The target is a DUF86 domain-containing protein from Hyphomicrobiales.

Target sequence: MVNRYDQKALYEACMHVCTVAVRDGFPHLSAADILDPPHEWFDAALARQVVMHLMIRECGWPKRRVVEMEERSREAINRALRTIDARLQYPRFANHYQTIKEHARSLLALIASQEEAA

Starting minibinder sequence: SLSEEELLELAEEIERVLEKALDVELPTFGDDLDGIFIDPRKNQIGVVVPASVDLDEVERRAESVLERRGVDATVEVQERSGNEYPAAIVRIR

The two are predicted to dock like this:
Amino acid sequence: MVNRYDQKALYEACMHVCTVAVRDGFPHLSAADILDPPHEWFDAALARQVVMHLMIRECGWPKRRVVEMEERSREAINRALRTIDARLQYPRFANHYQTIKEHARSLLALIASQEEAA
Amino acid sequence: SLSEEELLELAEEIERVLEKALDVELPTFGDDLDGIFIDPRKNQIGVVVPASVDLDEVERRAESVLERRGVDATVEVQERSGNEYPAAIVRIR
């Protein structure tokens, strides 16, 4: 994060961090597959939904910004949020999601700490 | 179609049958995820398996579970170029 007033750069840094954290939880997938899931790859599509969920719920990006930056319909983003919220009712998924979330939080905190130390 | 709970129960049985029949541990995606995914909206189960596994055997074993449970479903196997973990998709009708 170089400039806090550059919302595009801030968004891209958050997206990168969230993608890295999710990739660590889906180690059989590449980051490219998570950012742009191949058609019919249900696991890559799920991983991307987790990234979107973290961007909105943990990083606090408004849905409209995610729609704009990712060139996805608002309905697709809403569906991703509902899907992940529903899956969080199941302990196996909830535990996995929690691990990914903590990794993302750690990376975000590390980046913020490095910026503050300058 | 199956309820979300029925789908999860079916997915857990498929996982057990495949691991036992193929003498493998399905890929783990972190500590608590065993390579089985459910999609209640589409009424589907996704299974990710190691590349060393015979995909025809995966299909046959999954179909056997479906027959035993009387579930009307199809099984589609995906070879995924550039990925060492192919998949099987169970689509409930």

All structures and binding effects described here come from computation, not measurement.

## Candidate 1

E4→Q/L8→M/E12→N yields a binder predicted to grip the target less firmly than the starting design, the first incumbent. In the binder's first helix, E4 and L8 originally rest against target Y90, while E12 grazes target R92. The variant cannot be placed reliably, so contacts do not explain the loss.

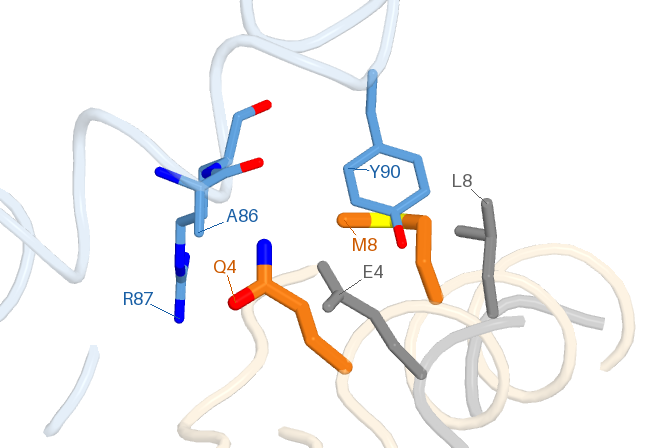
E4→Q/L8→M near target A86, R87 and Y90, with old side chains gray, new ones orange and target residues blue. In every panel, a dashed line is a polar contact in that particular model; some don't hold up in repeat predictions, and the text doesn't count them.

## Candidate 2

As for G30→Y/N83→Y, the binder ends up with worse predicted binding. In the incumbent's loops, G30 skims target H96, and N83 hydrogen-bonds to the backbone of target H28 while touching target W41. Two bulky rings may fit poorly here, though no dependable pose confirms it.

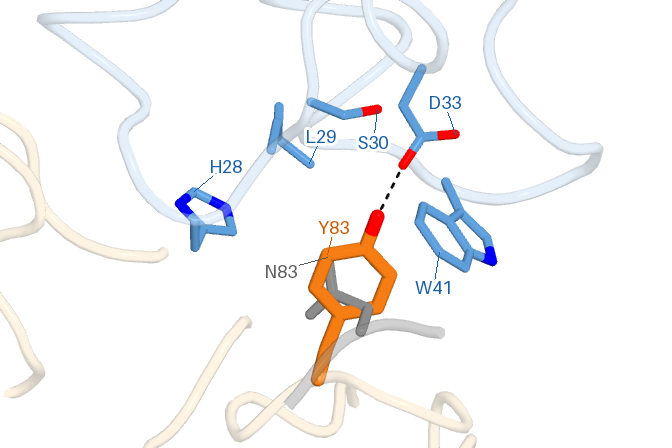
N83→Y beside target H28, D33 and W41.

## Candidate 3

With D32→T/Y85→L, the result is a looser predicted binder than the incumbent. The loop residues replaced, D32 and Y85, lie against target R92 and H28 respectively. Losing an acid beside arginine or a ring beside histidine could matter, but the new arrangement is uncertain.

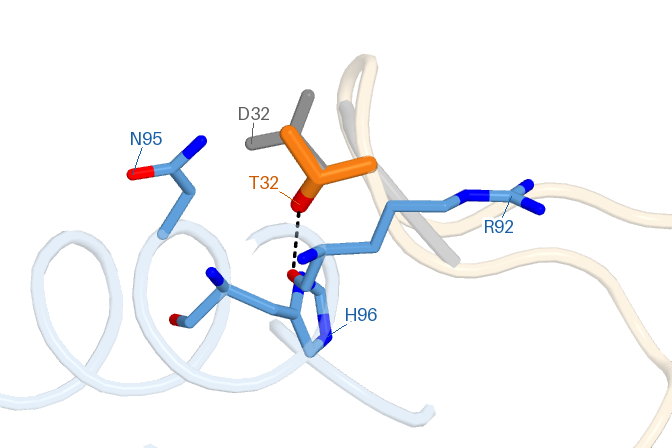
D32→T near target R92, N95 and H96.

## Candidate 4

D34→I/Q44→R yields a binder predicted to grip far more firmly, and it becomes the incumbent. On the binder's second strand, Q44 has no stable partner, whereas R44 forms a salt bridge with target E40 and lies against target F42. Arginine's long stem and charged tip plausibly suit these aromatic and acidic neighbors.

In the binder loop, I34 gives up D34's salt bridge to target R92. The pose also shifts, pairing binder E4 with target R87, so neither mutation earns sole credit.

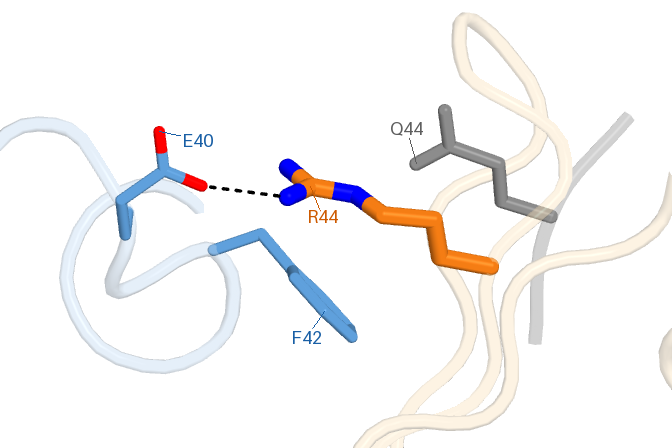
Q44→R beside target E40 and F42.

## Candidate 5

As for L8→Q/E15→R/D39→N, predicted binding ends up far worse. The incumbent sets L8 against target Y90, pairs E15 with target R92, and rests first-strand D39 on target F42. Charge reversal and a lost hydrophobic contact are plausible causes, but the variant has no trustworthy pose.

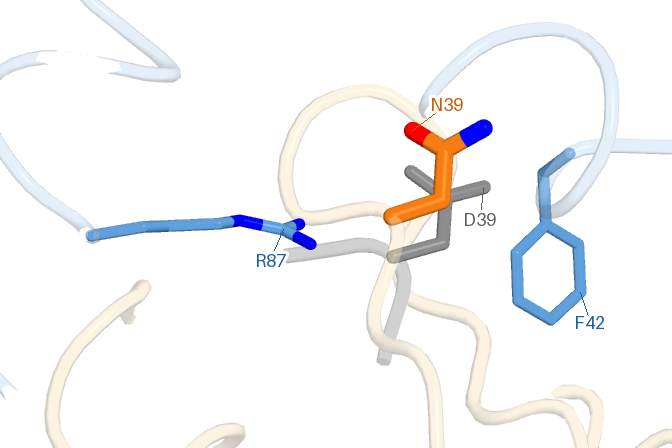
D39→N near target F42 and R87.

## Candidate 6

P40→F/R80→P is next, and the result is a far looser predicted binder. In the incumbent's loops, P40 brushes target R87, while R80 lies along target W41 and salt-bridges target D43. Proline cannot keep that bridge and restricts the backbone, a possible explanation that the unsettled pose leaves unconfirmed.

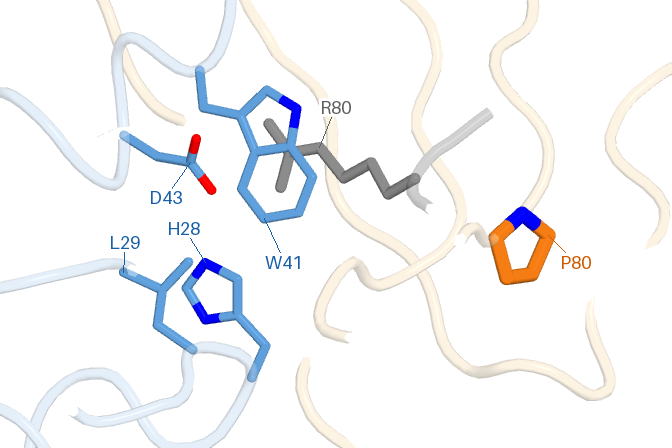
R80→P overlaid on the incumbent's pose, with target H28, L29, W41 and D43.

## Candidate 7

R44→F/G46→Y yields a binder expected to hold the target less firmly. On the second strand, F44 keeps contact with target F42 but loses the bridge to target E40, while Y46 reaches target F42 and D43. Target R87 switches salt-bridge partners from binder E4 to D39. Extra aromatic contact apparently fails to make up for the losses.

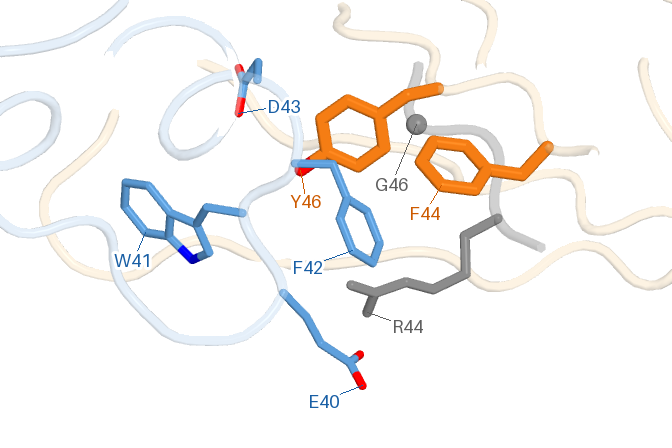
R44→F/G46→Y beside target E40, W41, F42 and D43.

## Candidate 8

As for Q78→H/Y85→T, the binder is modelled as binding far worse. The incumbent's third-strand Q78 hydrogen-bonds to the backbone of target E40, and its loop residue Y85 meets target H28. Both contacts may depend on side-chain reach, though the variant's placement is unresolved.

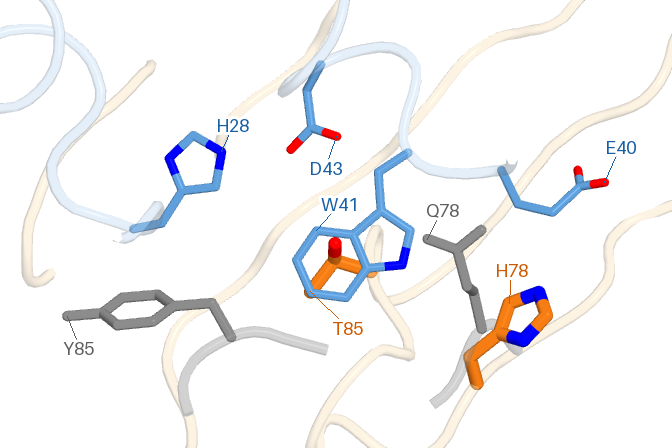
Q78→H/Y85→T overlaid on the incumbent's pose, with target H28, E40, W41 and D43.

## Candidate 9

The mutations under review are E15→R/R44→Q, and they give a far looser predicted binder. Binder R15 puts a positive charge beside target R92, where E15 makes a salt bridge. Binder Q44 still touches target F42 but has no bridge to target E40, and binder E4 loses its bridge to target R87. Charge pairing appears important, although these effects cannot be separated.

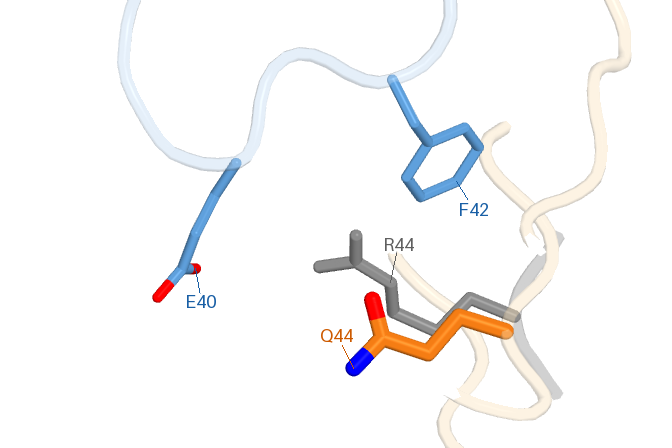
R44→Q beside target E40 and F42.

## Candidate 10

E4→L/F37→V/R41→E yields a binder with a weaker computed grip. On the first strand, V37 retains target F42 and D43 but lacks phenylalanine's reach to target F26 and H28. Binder L4 touches target R87 without a salt bridge. Binder E41 removes a like-charge encounter with target R79, but any benefit seems outweighed.

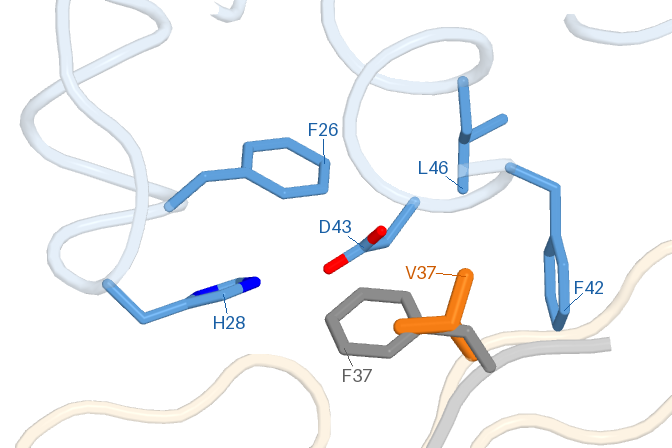
F37→V among target F26, H28, F42, D43 and L46.

## Candidate 11

As for L33→G/G82→N/A87→V, the binder ends up with far better predicted binding and becomes the incumbent. Unlike G82, which has no lasting contact, loop residue N82 hydrogen-bonds to the backbone of target P27 and pairs backbone to backbone with target H28. Binder G33 trades leucine's contact with target P27 for a backbone hydrogen bond to target R92, while fourth-strand V87 only grazes the target.

The pose shifts, and binder Q78 and N83 lose their hydrogen bonds. The new bonds may seat the loops better, but no mutation is tested alone.

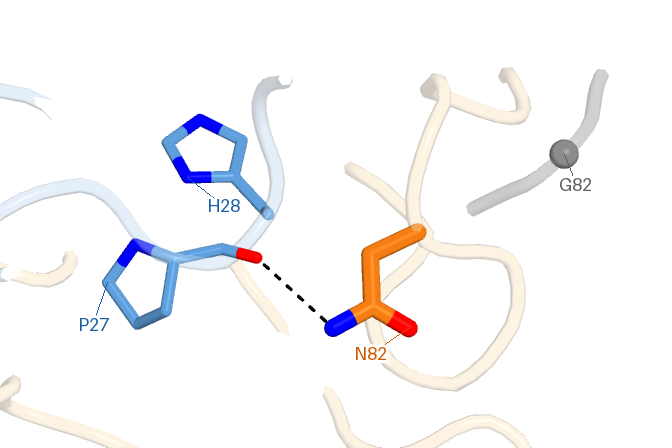
G82→N beside target P27 and H28, with the old binder overlaid on the new pose.

## Candidate 12

With E15→I/S81→T, the result is a looser predicted binder than the incumbent. Binder T81 preserves serine's hydrogen bond to target D33 and adds contact with target S30. Binder I15, however, no longer engages target R92, making that lost salt bridge the likelier cause.

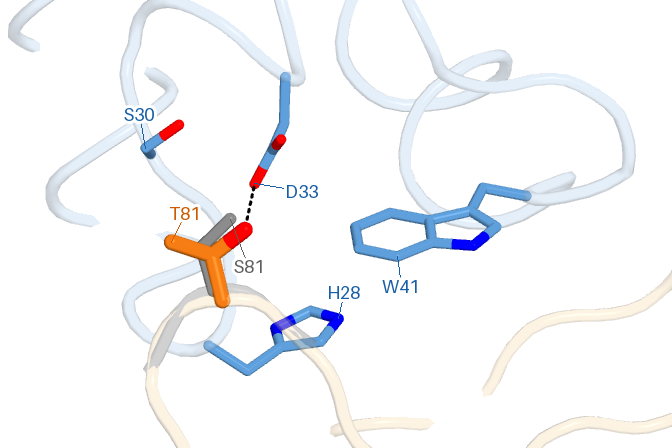
S81→T near target H28, S30, D33 and W41.

## Candidate 13

E5→Q/I34→N/V87→L yields a binder predicted to grip far less firmly. Binder N34 loses isoleucine's contact with target H96, Q5 loses a faint touch on target Y90, and L87 only skims target E40, W41 and F42. The pose shifts, moving binder F29 from target P27 and H28 to target R87, Y90 and F93. That rearrangement may matter more than any local loss.

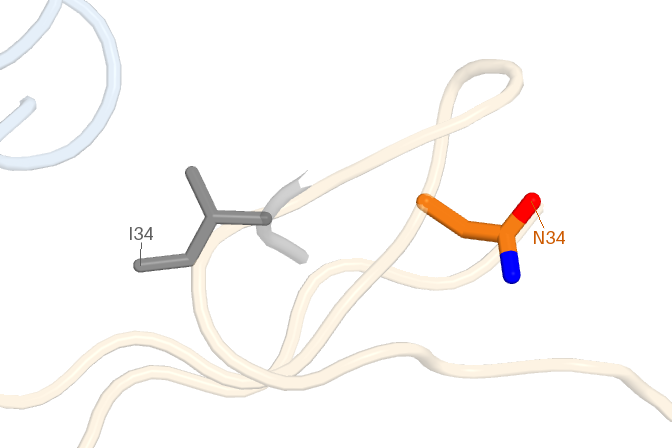
I34→N, with the old binder overlaid on the new pose and no target residue close enough to draw.

## Candidate 14

As for E15→Q/I36→V, computed binding ends up worse. Binder Q15 is about glutamate's size but cannot salt-bridge target R92, and first-strand V36 loses only a marginal contact with that arginine. This suggests that the charge at binder position 15 matters.

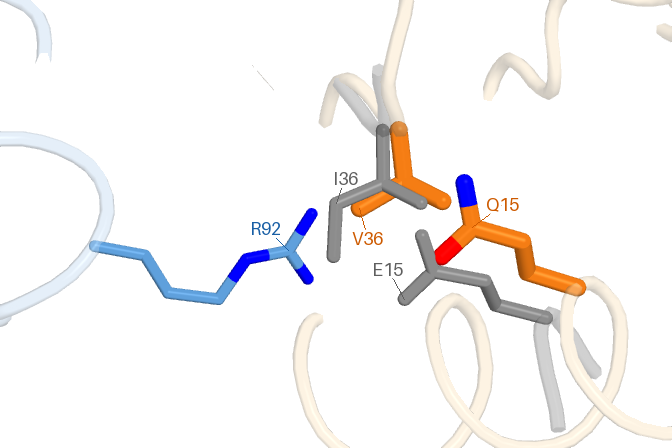
E15→Q/I36→V beside target R92.

## Candidate 15

F37→Q/R80→N is under evaluation, and the result is a far looser predicted binder. Binder Q37 keeps target F26 and L46 but releases target H28, F42 and D43. Binder N80 retains only target W41, losing target H28, L29 and the bridge to D43. These smaller polar residues probably leave this largely aromatic patch poorly covered.

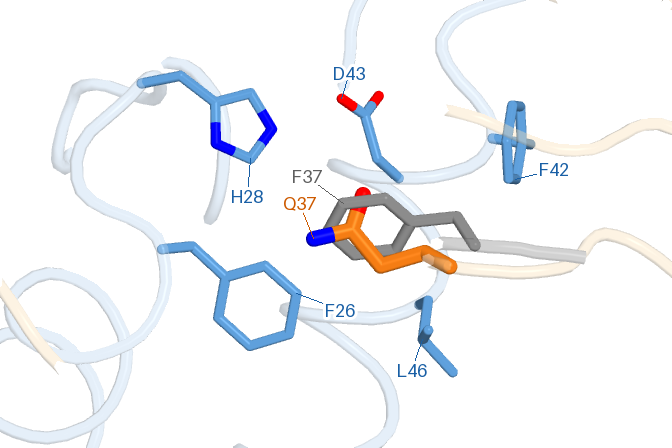
F37→Q among target F26, H28, F42, D43 and L46.

## Candidate 16

I34→V/K42→E/E59→K yields a binder expected to grip about as firmly as the incumbent, which stays. Binder V34 touches target P27 instead of H96, E42 drops lysine's bridge to target E40, and second-helix position 59 has no stable contact either way. That bridge may be dispensable because binder R44 also pairs with target E40.

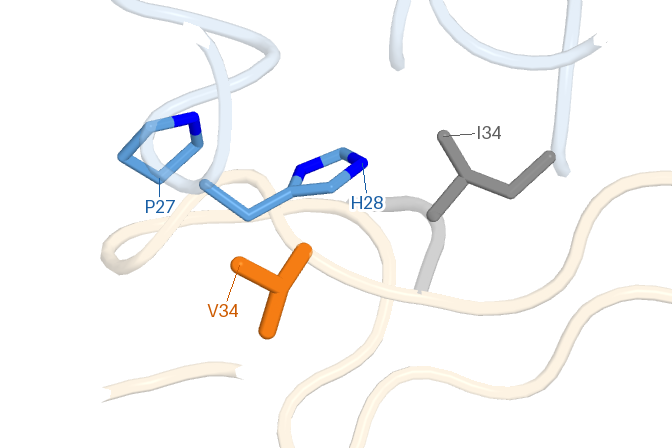
I34→V near target P27 and H28, with the old binder overlaid on the new pose.

## Candidate 17

As for I36→E/S81→L, the binder is predicted to bind worse. Binder E36 turns a glancing contact with target R92 into a salt bridge. Binder L81 loses serine's hydrogen bond to target D33 and takes over backbone pairing with target H28, while binder N82 loses its bonds to target P27 and H28. The loop disruption seems to outweigh the added bridge.

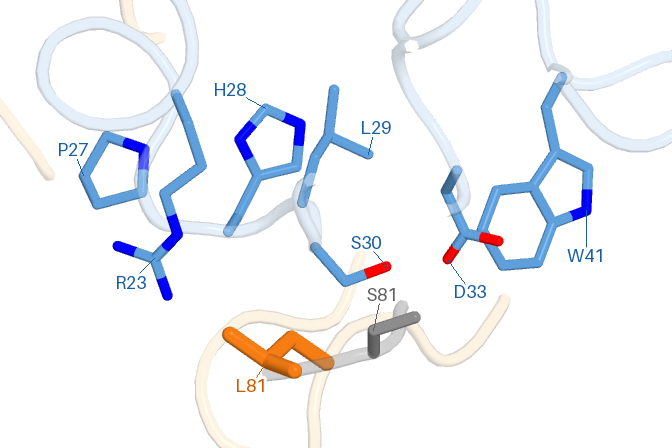
S81→L near target P27, H28, S30 and D33.

## The resulting design

The best predicted binder is candidate 11, which carries L33→G/D34→I/Q44→R/G82→N/A87→V. It has a confidently modelled interface and is expected to bind far better than the start.

Final sequence: SLSEEELLELAEEIERVLEKALDVELPTFGDDGIGIFIDPRKNRIGVVVPASVDLDEVERRAESVLERRGVDATVEVQERSNNEYPVAIVRIR

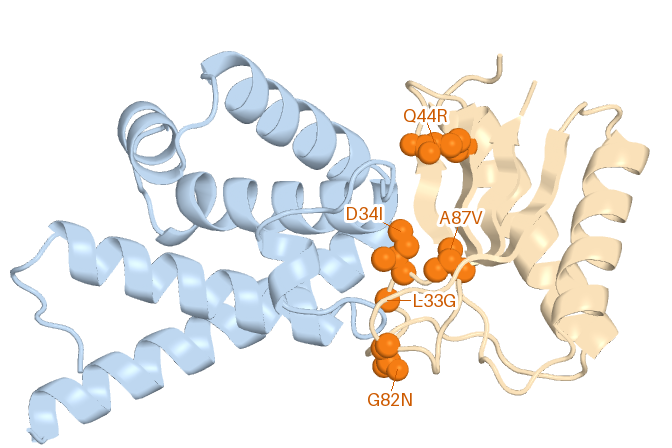
The whole final complex, with the target pale blue, the binder pale orange and side chains that differ from the start as orange spheres.

## What this target wants

The predictions favor broad coverage of the target patch formed by F26, H28, W41, F42, D43 and L46, using an aromatic ring at binder position 37 and arginine at 80. They also favor complementary charges: binder E15 with target R92, binder R44 with target E40, binder R80 with target D43, and perhaps binder E4 with target R87.

In the binder's loops, the favored set is a compact G33, hydrogen-bonding S81 and N82, an aromatic Y85, and isoleucine or valine at 34. Because every candidate combines mutations, these preferences remain inferences.

The predictions argue against neutralizing or reversing binder E15, removing the charge at 44 or 80, shrinking 37 or 85, and placing leucine at 81. A new contact is a doubtful bargain when it costs one of these interactions.